User: The target is a 4'-phosphopantetheinyl transferase family protein from an unclassified Coxiella, possibly just one domain of it. Enzymes of this family attach the phosphopantetheine arm of coenzyme A to carrier proteins. The binder is a nanobody. What does the site look like?
Target sequence: MSNTWKVIEEKPSLIEGDVHVWRVFLDRPTQGIEKKWKILSPGEQARADRFIQSEHRRRFVTSHAALHTILASYLPELKGRVRCRYNHHGKPYLKDSPLLQFNLSDSSAFALCAVTRNREVGIDIEFMKSGVHVEQIAERFFSPEESQTLKALPAEARLEGFYRIWTLKEAYLKAISQGLSFPLQKFTTDAKAEKDALLWVQGEPEAPAQWSLSPLPSAKGYMAALAVQAPIKSIHYFDWAPG
Starting nanobody: QVQLVESGGGLVQAGDSLRLSCAASGRTNIRAGIGWFRQALGKEREFVAVIQLVFGDTYYTDSVKGRFTISRDNAKNTVYLQMNSLKPEDTAVYYCARENVDYPNNRYRYDEFKYWGQGTQVTVSS

Predicted complex (target, then binder):
């Protein structure tokens, strides 16, 4: 079986126009979860302490500690101290190194972290939960074109088709300045595309040319997608290994 | 712009059932979870149950498992809490709340409830 994801021993070079996507497994036995918690910012620590379920707290701490460590590997001048801020839509960014752009998403046992230079980026990963009423959700919340595409699929393919559209839409929304407040019905993705999946955005006629929107490899039972301001050269995939 | 209105509270006897409703008005955010919290007199507000609107995941506090059921009707923008086998300990003001989903929401996270209803009283007499 071909493995797209690489475990690397040395810090990767991040070339202008490239995107690095890191996969983090969140359910490993990790000794010293409190050590990882201490890596988090005070704001992130407060968020961790508000989780109702301990499993969700553990996954949050693991994913965000990994995020800090991953970002630090691209910024050796910060000597391991990475400080995330949040804009008014809640998107995290690096105040001290604004040209290093990133986005984190997690679902169930996995997180993905996209890292790039001087480009807005959004990433989404979703575990494909069975039992979701995907046609009803799509009809209500997606564009008419996306809903029709979903209905045209064989019944056994509709769950996967839904999550493909959903992750594409979420990745785009996480990348743009309007954030998650932009209406899902006001733009359309191509569920069948392997790249350039953004078809149109209401009020933004240039958006399809300005954005690289594509599905990503992720993990068995998951769908994932990446949105990056165009142009991009290549996407590199790494498995995070704490060590 | 998001408004949550609870209804269905009242006075009942131990062992009875009630169904609470939470009507969401304004724009519905597909990504949000909507949940129920309760606050008994002289106590801190505590989590009761939550449902994720898109994916349907539910979670309950231990004291209500098997007795309470949270459900949704997305067509009506309404979340329900069916409360069976009520006990005097369930007496509280019940609040509907919705998650803040301004940015990347893990559907398994319940860490930021930004929007709250005014509450509905449930009183269970013995």
């Amino acid at each position: 079986m071909s493995n797209t994801w690489k475990v690397i021993e040395e810090k990767p070079s991040l070339i202008e126009g490239d995107v690095h996507v890191w996969r983090v497994f969140l359910d490993r036995p990790t000794q010293g979860i409190e050590k990882k918690w201490k890596i988090l910012s005070p704001g992130e620590q407060a968020r961790a302490d508000r989780f109702i379920q301990s499993e969700h707290r553990r996954r949050f701490v693991t994913s965000h500690a990994a995020l800090h460590t991953i970002l630090a590997s691209y910024l050796p001048e910060l000597k391991g101290r990475v400080r995330c801020r949040y804009n008014h839509h809640g998107k995290p960014y690096l105040k001290d190194s604004p040209l290093l752009q990133f986005n984190l998403s997690d679902s169930s046992a996995f997180a993905l972290c996209a890292v790039t230079r001087n480009r807005e980026v959004g990433i989404d990963i979703e575990f494909m939960k069975s039992g979701v009423h995907v046609e009803q959700i799509a009809e209500r919340f997606f564009s008419p074109e996306e809903s029709q595409t979903l209905k045209a699929l064989p019944a056994e393919a509709r769950l996967e088709g839904f999550y493909r559209i959903w992750t594409l839409k979420e990745a785009y929304l996480k990348a743009i300045s309007q954030g998650l407040s932009f209406p899902l019905q006001k733009f359309t993705t191509d569920a069948k595309a392997e790249k350039d999946a953004l078809l149109w955005v209401q009020g933004e006629p240039e958006a399809p040319a300005q954005w690289s929107l594509s599905p990503l490899p992720s993990a068995k039972g998951y769908m994932a997608a990446l949105a990056v301001q165009a142009p991009i050269k290549s996407i590199h995939y790494f498995d995070w290994a704490p060590g | 712009q998001v408004q949550l209105v609870e209804s269905g509270g009242g006075l009942v006897q131990a062992g009875d059932s009630l169904r609470l409703s939470c009507a969401a008005s304004g724009r519905t955010n597909i990504r949000a979870g909507i949940g129920w919290f309760r606050q008994a007199l002289g106590k801190e507000r505590e989590f009761v149950a939550v449902i994720q609107l898109v994916f349907g995941d539910t979670y309950y506090t231990d004291s209500v498992k098997g007795r309470f059921t949270i459900s949704r009707d997305n067509a009506k923008n309404t979340v329900y809490l069916q409360m069976n086998s009520l006990k005097p300990e369930d007496t509280a003001v019940y609040y509907c709340a919705r998650e803040n989903v301004d940015y990347p929401n893990n559907r398994y996270r319940y860490d930021e409830f930004k929007y709250w209803g005014q509450g509905t009283q449930v009183t269970v007499s013995s």

Reply: Numbering runs sequentially along each chain. The site has three parts: a greasy patch with charged neighbours (the target's V132, I137, F141, F162, W166, E170), an acidic strand region (D106, D124, E126), and a basic stretch beside F51 and I52 (R47, R50, H56). In the starting design, the binder's CDR1 and CDR2 cover the greasy patch, with F55 among V132, F162, Y163 and W166, while CDR3 spans the other two. Both the complexes and the binding outcomes discussed here are computed from models, not measured.

User: Start with CDR3. What about N106K?

Reply: In the starting design, the binder's N106 hydrogen-bonds to the target's D106 and packs against it. With the swap, computed binding goes up, so N106K is carried forward. K106 forms salt bridges with the target's D124 and E126 and packs on S107. The likely reason is charge: a positive side chain suits this acidic patch better than a neutral one.

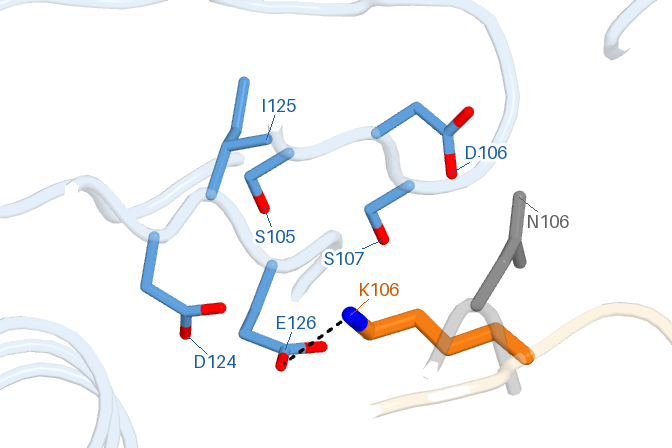
N106K, with the old side chain in gray, the new one in orange and target residues, including D106, D124 and E126, in blue. In every panel, a dashed line is a polar contact in that particular model; the text goes by what most predictions agree on, which may be fewer bonds.

User: Next, a triple mutant: R31W/R109G/E112K.

Reply: R31, in CDR1, has a salt bridge with the target's E170 and packs on L180. R109, in CDR3, packs on R47, R50 and F51 despite sharing the arginines' positive charge. E112, also in CDR3, has no steady contact. The mutant ranks far worse than the best design so far, which stays as it was. The model gives no trustworthy placement, so there are no new contacts to read. Losing the positive charge opposite E170 may contribute, but the three swaps can't be separated.

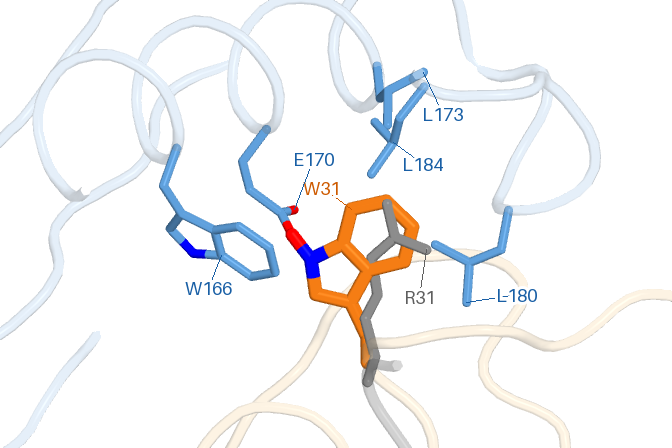
R31W from the triple mutant, near the target's W166, E170 and L180.

User: And T28V/R31N/Y59K?

Reply: T28 in CDR1 only grazes the target's R140 and F141. R31 makes the E170 salt bridge, and Y59 in CDR2 packs on Q53 and H56. This mutant is predicted to be strongly deleterious and is dropped. Again the placement is too uncertain to interpret. Asparagine can't replace arginine's charge, though this mutant alone doesn't show which swap matters.

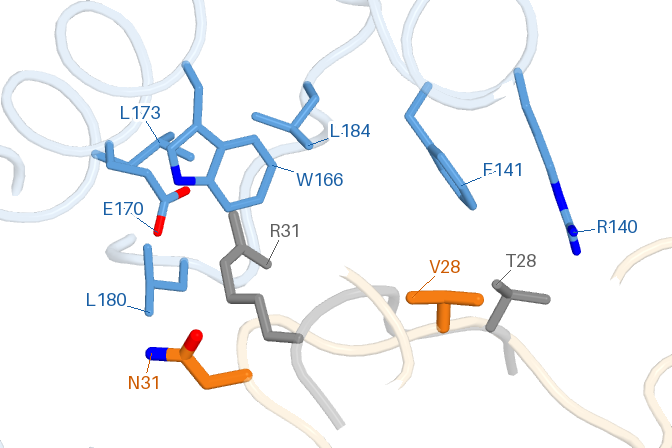
R31N and T28V laid onto the earlier design's pose, near the target's F141, W166 and E170.

User: What happens with L53G, a single swap in CDR2?

Reply: L53 has no steady contact with the target. Even so, predicted binding is reduced, and L53 stays. G53 touches nothing either, but the surroundings change: I30 no longer packs on W166 and R109 no longer packs on F51, while F55 gains packing on E126. Glycine's flexibility may loosen the loop, an indirect effect that the contacts can't confirm.

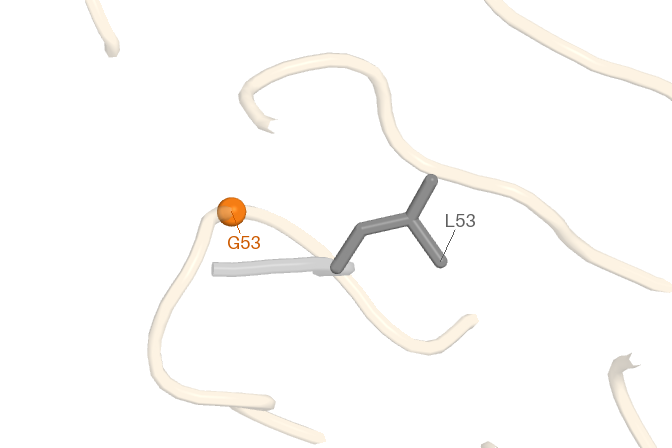
L53G, with the old binder laid onto the new pose and no target residue close enough to be drawn.

User: Try I30P in CDR1.

Reply: I30 packs on the target's F141 and W166. The proline mutant ranks worse, so isoleucine is kept. P30 still packs on both residues and adds L184. Elsewhere, R31 gains packing on E170 and D57 loses its packing on K129. Those contacts don't clearly explain the result; proline's restraint on the backbone is one possibility.

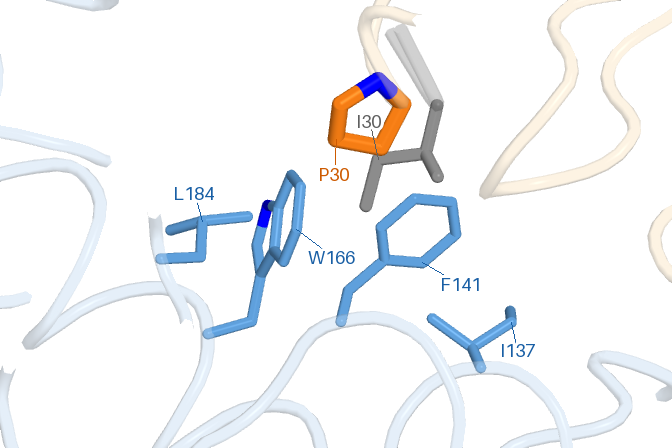
I30P, near the target's F141, W166 and L184.

User: V101L looks conservative. How does it do?

Reply: V101 sits in CDR3 without steadily touching the target. The predicted effect is negative, and the swap isn't carried forward. L101 makes no steady contact either, and the only change listed is extra packing of R31 on E170. Nothing at the interface accounts for the drop; the bulkier side chain may fit less well within the binder itself.

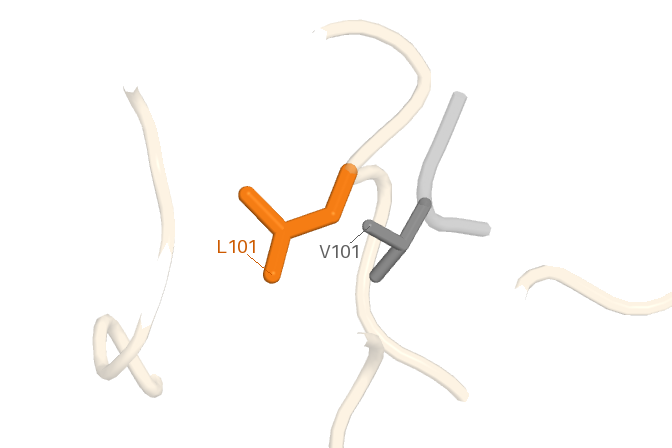
V101L, with no target residue close enough to be drawn.

User: Now F55Y/K106R/Y108N.

Reply: F55 fills the greasy patch formed by V132, F162, Y163 and W166. K106 holds its salt bridges with D124 and E126, and Y108 in CDR3 pairs backbone to backbone with the target's I52. Computed binding goes down sharply, and the best design so far is unchanged. No reliable placement emerges. Tyrosine's extra hydroxyl may be unwelcome in the greasy patch, but the mutant doesn't isolate it.

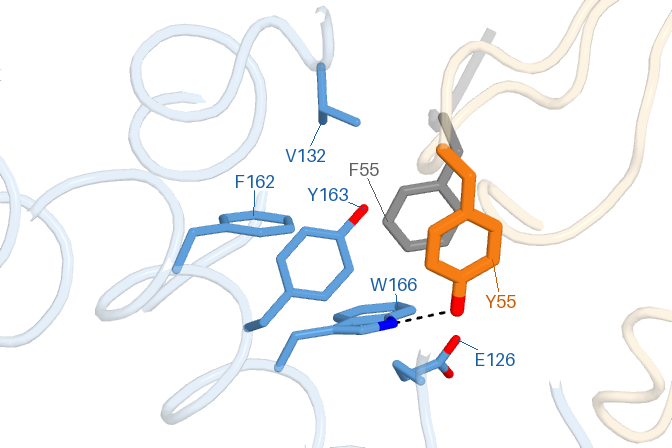
F55Y from the triple mutant, near the target's V132, F162, Y163 and W166.

User: Could you test R31N alone?

Reply: Here only the residue facing E170 and L180 changes. Predicted binding is greatly reduced, so R31 remains. The model can't place this mutant dependably, which leaves no new contacts to describe. The likely reason is that asparagine is neutral and cannot form arginine's salt bridge with E170. It also shows that this swap alone is enough for a large predicted loss, whatever T28V and Y59K add in the earlier mutant.

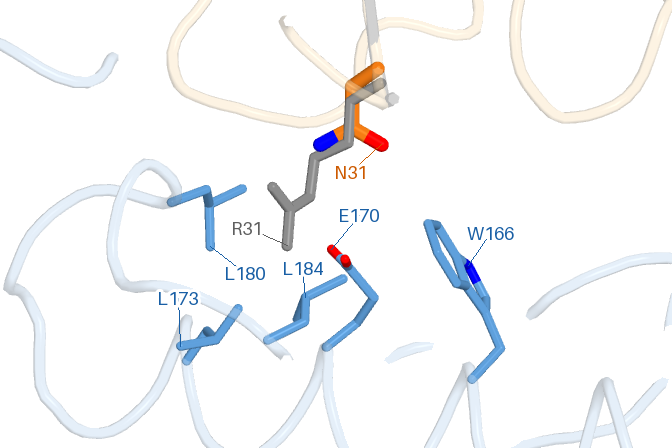
R31N alone, near the target's W166, E170 and L180.

User: What about R31W/P104T/D111S?

Reply: R31 has its E170 salt bridge, P104 in CDR3 packs on L180, and D111 in CDR3 forms a salt bridge with R50. The mutant ranks far worse and is set aside. This time there is a pose to read, though it shifts. W31 packs on E126 and W166, T104 hydrogen-bonds to R47 and to the backbone of G90, and S111 packs on F51. Y103 also gains packing on G179. Those contacts may not make up for two lost salt bridges, as neither tryptophan nor serine carries a charge.

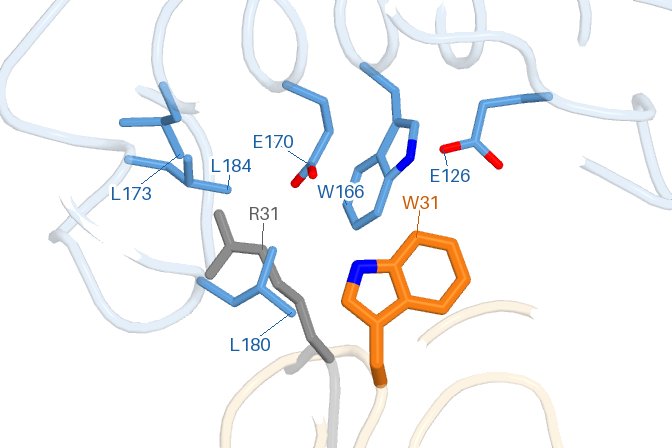
R31W from this triple mutant, near the target's E126, W166 and E170.

User: And F55L/Y108F/Y110G?

Reply: F55 occupies the greasy patch and Y108 pairs with I52 through its backbone. Y110, also in CDR3, pairs with R50 the same way and packs on I52. The combination is predicted to be highly deleterious, so none of it is kept. The pose is again unreliable. Leucine stays greasy but lacks an aromatic ring, and glycine has no side chain to pack on I52; either loss could matter.

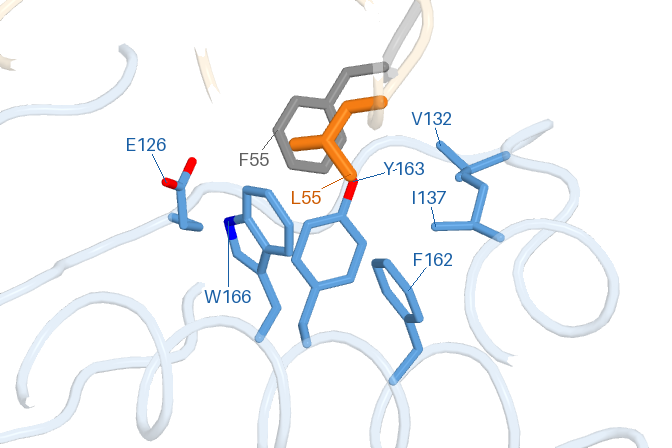
F55L from the triple mutant, near the target's V132, F162, Y163 and W166.

User: Then G56M/Y110L/D111Y.

Reply: G56 in CDR2 makes a backbone hydrogen bond to K129. Y110 pairs with R50 and packs on I52, and D111 has its salt bridge with R50. The mutant ranks worse, leaving the best design so far in place. M56 has no steady contact, L110 packs on F51, and Y111 packs on I52. R31 gains packing on E170. Loss of D111's negative charge beside R50 is a plausible cause, but not an isolated one.

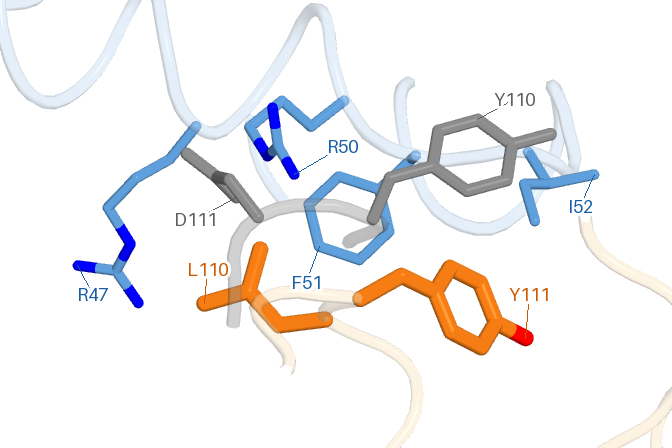
Y110L and D111Y, with the old binder laid onto the new pose, near the target's R50, F51 and I52.

User: How about V54N/Y59E/R107K?

Reply: V54 in CDR2 packs on I137, and Y59 packs on Q53 and H56. R107 in CDR3 packs on F51 and H56 and has a salt bridge with the target's D106. Computed binding goes down by a large margin, and all three swaps are dropped. N54 only grazes V132, I137 and W166. E59 keeps H56, with a hydrogen bond, but loses Q53. K107 keeps the salt bridge and packs on F51 and F60. Polar asparagine probably suits the greasy patch less well than valine, though the other swaps may share the blame.

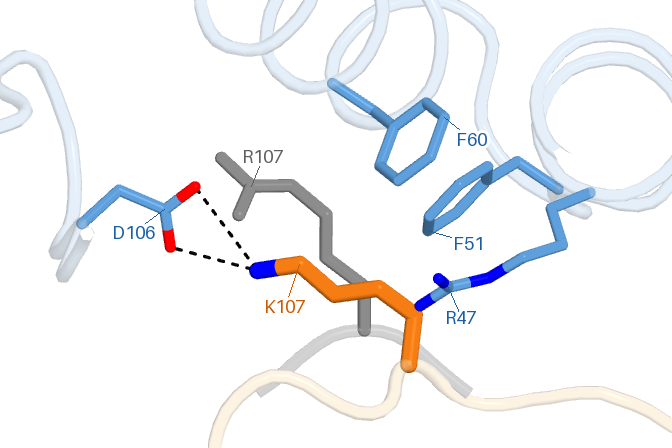
R107K, with the old binder laid onto the new pose, near the target's F51, F60 and D106.

User: Next is D57T/R107Y/Y108F.

Reply: D57 in CDR2 has a salt bridge with K129, R107 has one with the target's D106, and Y108 pairs with I52 through its backbone. Predicted binding is improved, and all three swaps join N106K in the best design so far. T57 merely grazes K129. Y107 packs on F51, H56, R59 and D106, while F108 keeps its backbone pairing and adds packing on I52. Y59 also gains a hydrogen bond to H56. The added aromatic and greasy packing may outweigh two lost salt bridges, but the credit can't be divided.

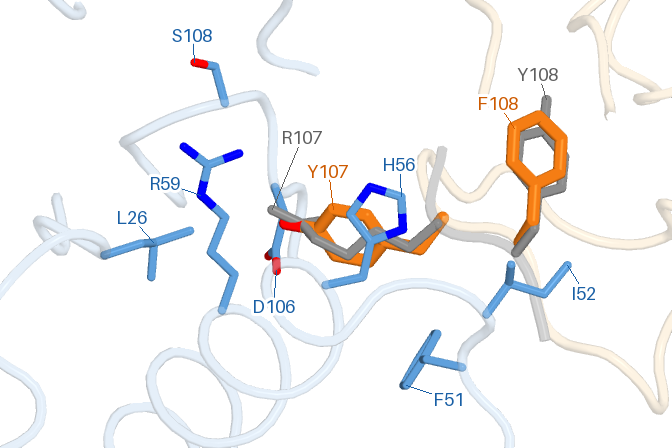
R107Y and Y108F, near the target's F51, I52, H56, R59 and D106.

User: Does I30P behave differently in this new background?

Reply: I30 again packs on F141 and W166 beforehand. The proline mutant ranks worse here too, and I30 stays. P30 packs on the same two residues, so the contacts don't explain the loss. Proline's restricted backbone remains a possible reason.

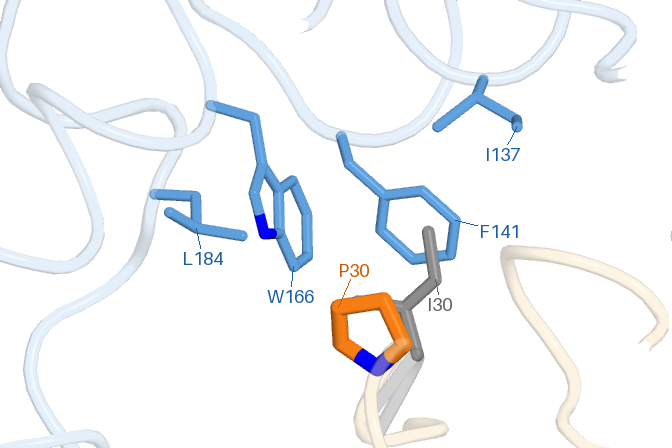
I30P in the newer background, near the target's F141 and W166.

User: So which design comes out on top?

Reply: The overall best is the starting nanobody with N106K, D57T, R107Y and Y108F. Its computed binding is far better than the starting design's.
Best design: QVQLVESGGGLVQAGDSLRLSCAASGRTNIRAGIGWFRQALGKEREFVAVIQLVFGTTYYTDSVKGRFTISRDNAKNTVYLQMNSLKPEDTAVYYCARENVDYPNKYFRYDEFKYWGQGTQVTVSS

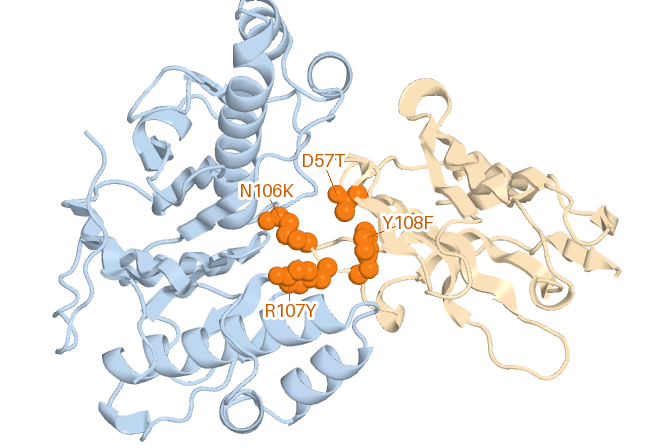
The whole final complex, with the target in pale blue, the binder in pale orange and the side chains that differ from the start as orange spheres.

User: What does this target want from a binder, then?

Reply: The predictions favor a positive side chain at 31, facing E170: R31N alone is strongly deleterious, and tryptophan appears only in mutants that rank far worse. They also favor lysine at 106, facing D124 and E126; arginine there is tested only alongside other swaps.

For the greasy patch, keep isoleucine at 30, where proline ranks worse twice. Phenylalanine at 55 and valine at 54 look well suited, but their replacements are tested only in combinations. Beside F51, I52 and H56, aromatic residues at 107 and 108 belong to the best design, though their separate effects are unknown. An acidic residue at 111 suits R50, and both mutants that lose it rank worse, again with other swaps present.

Avoid giving up the charge at 31 or putting proline at 30. Be cautious, too, with positions that don't touch the target: L53G and V101L are both predicted to be deleterious. Finally, not every salt bridge seems essential, since the best design does without those from D57 and R107.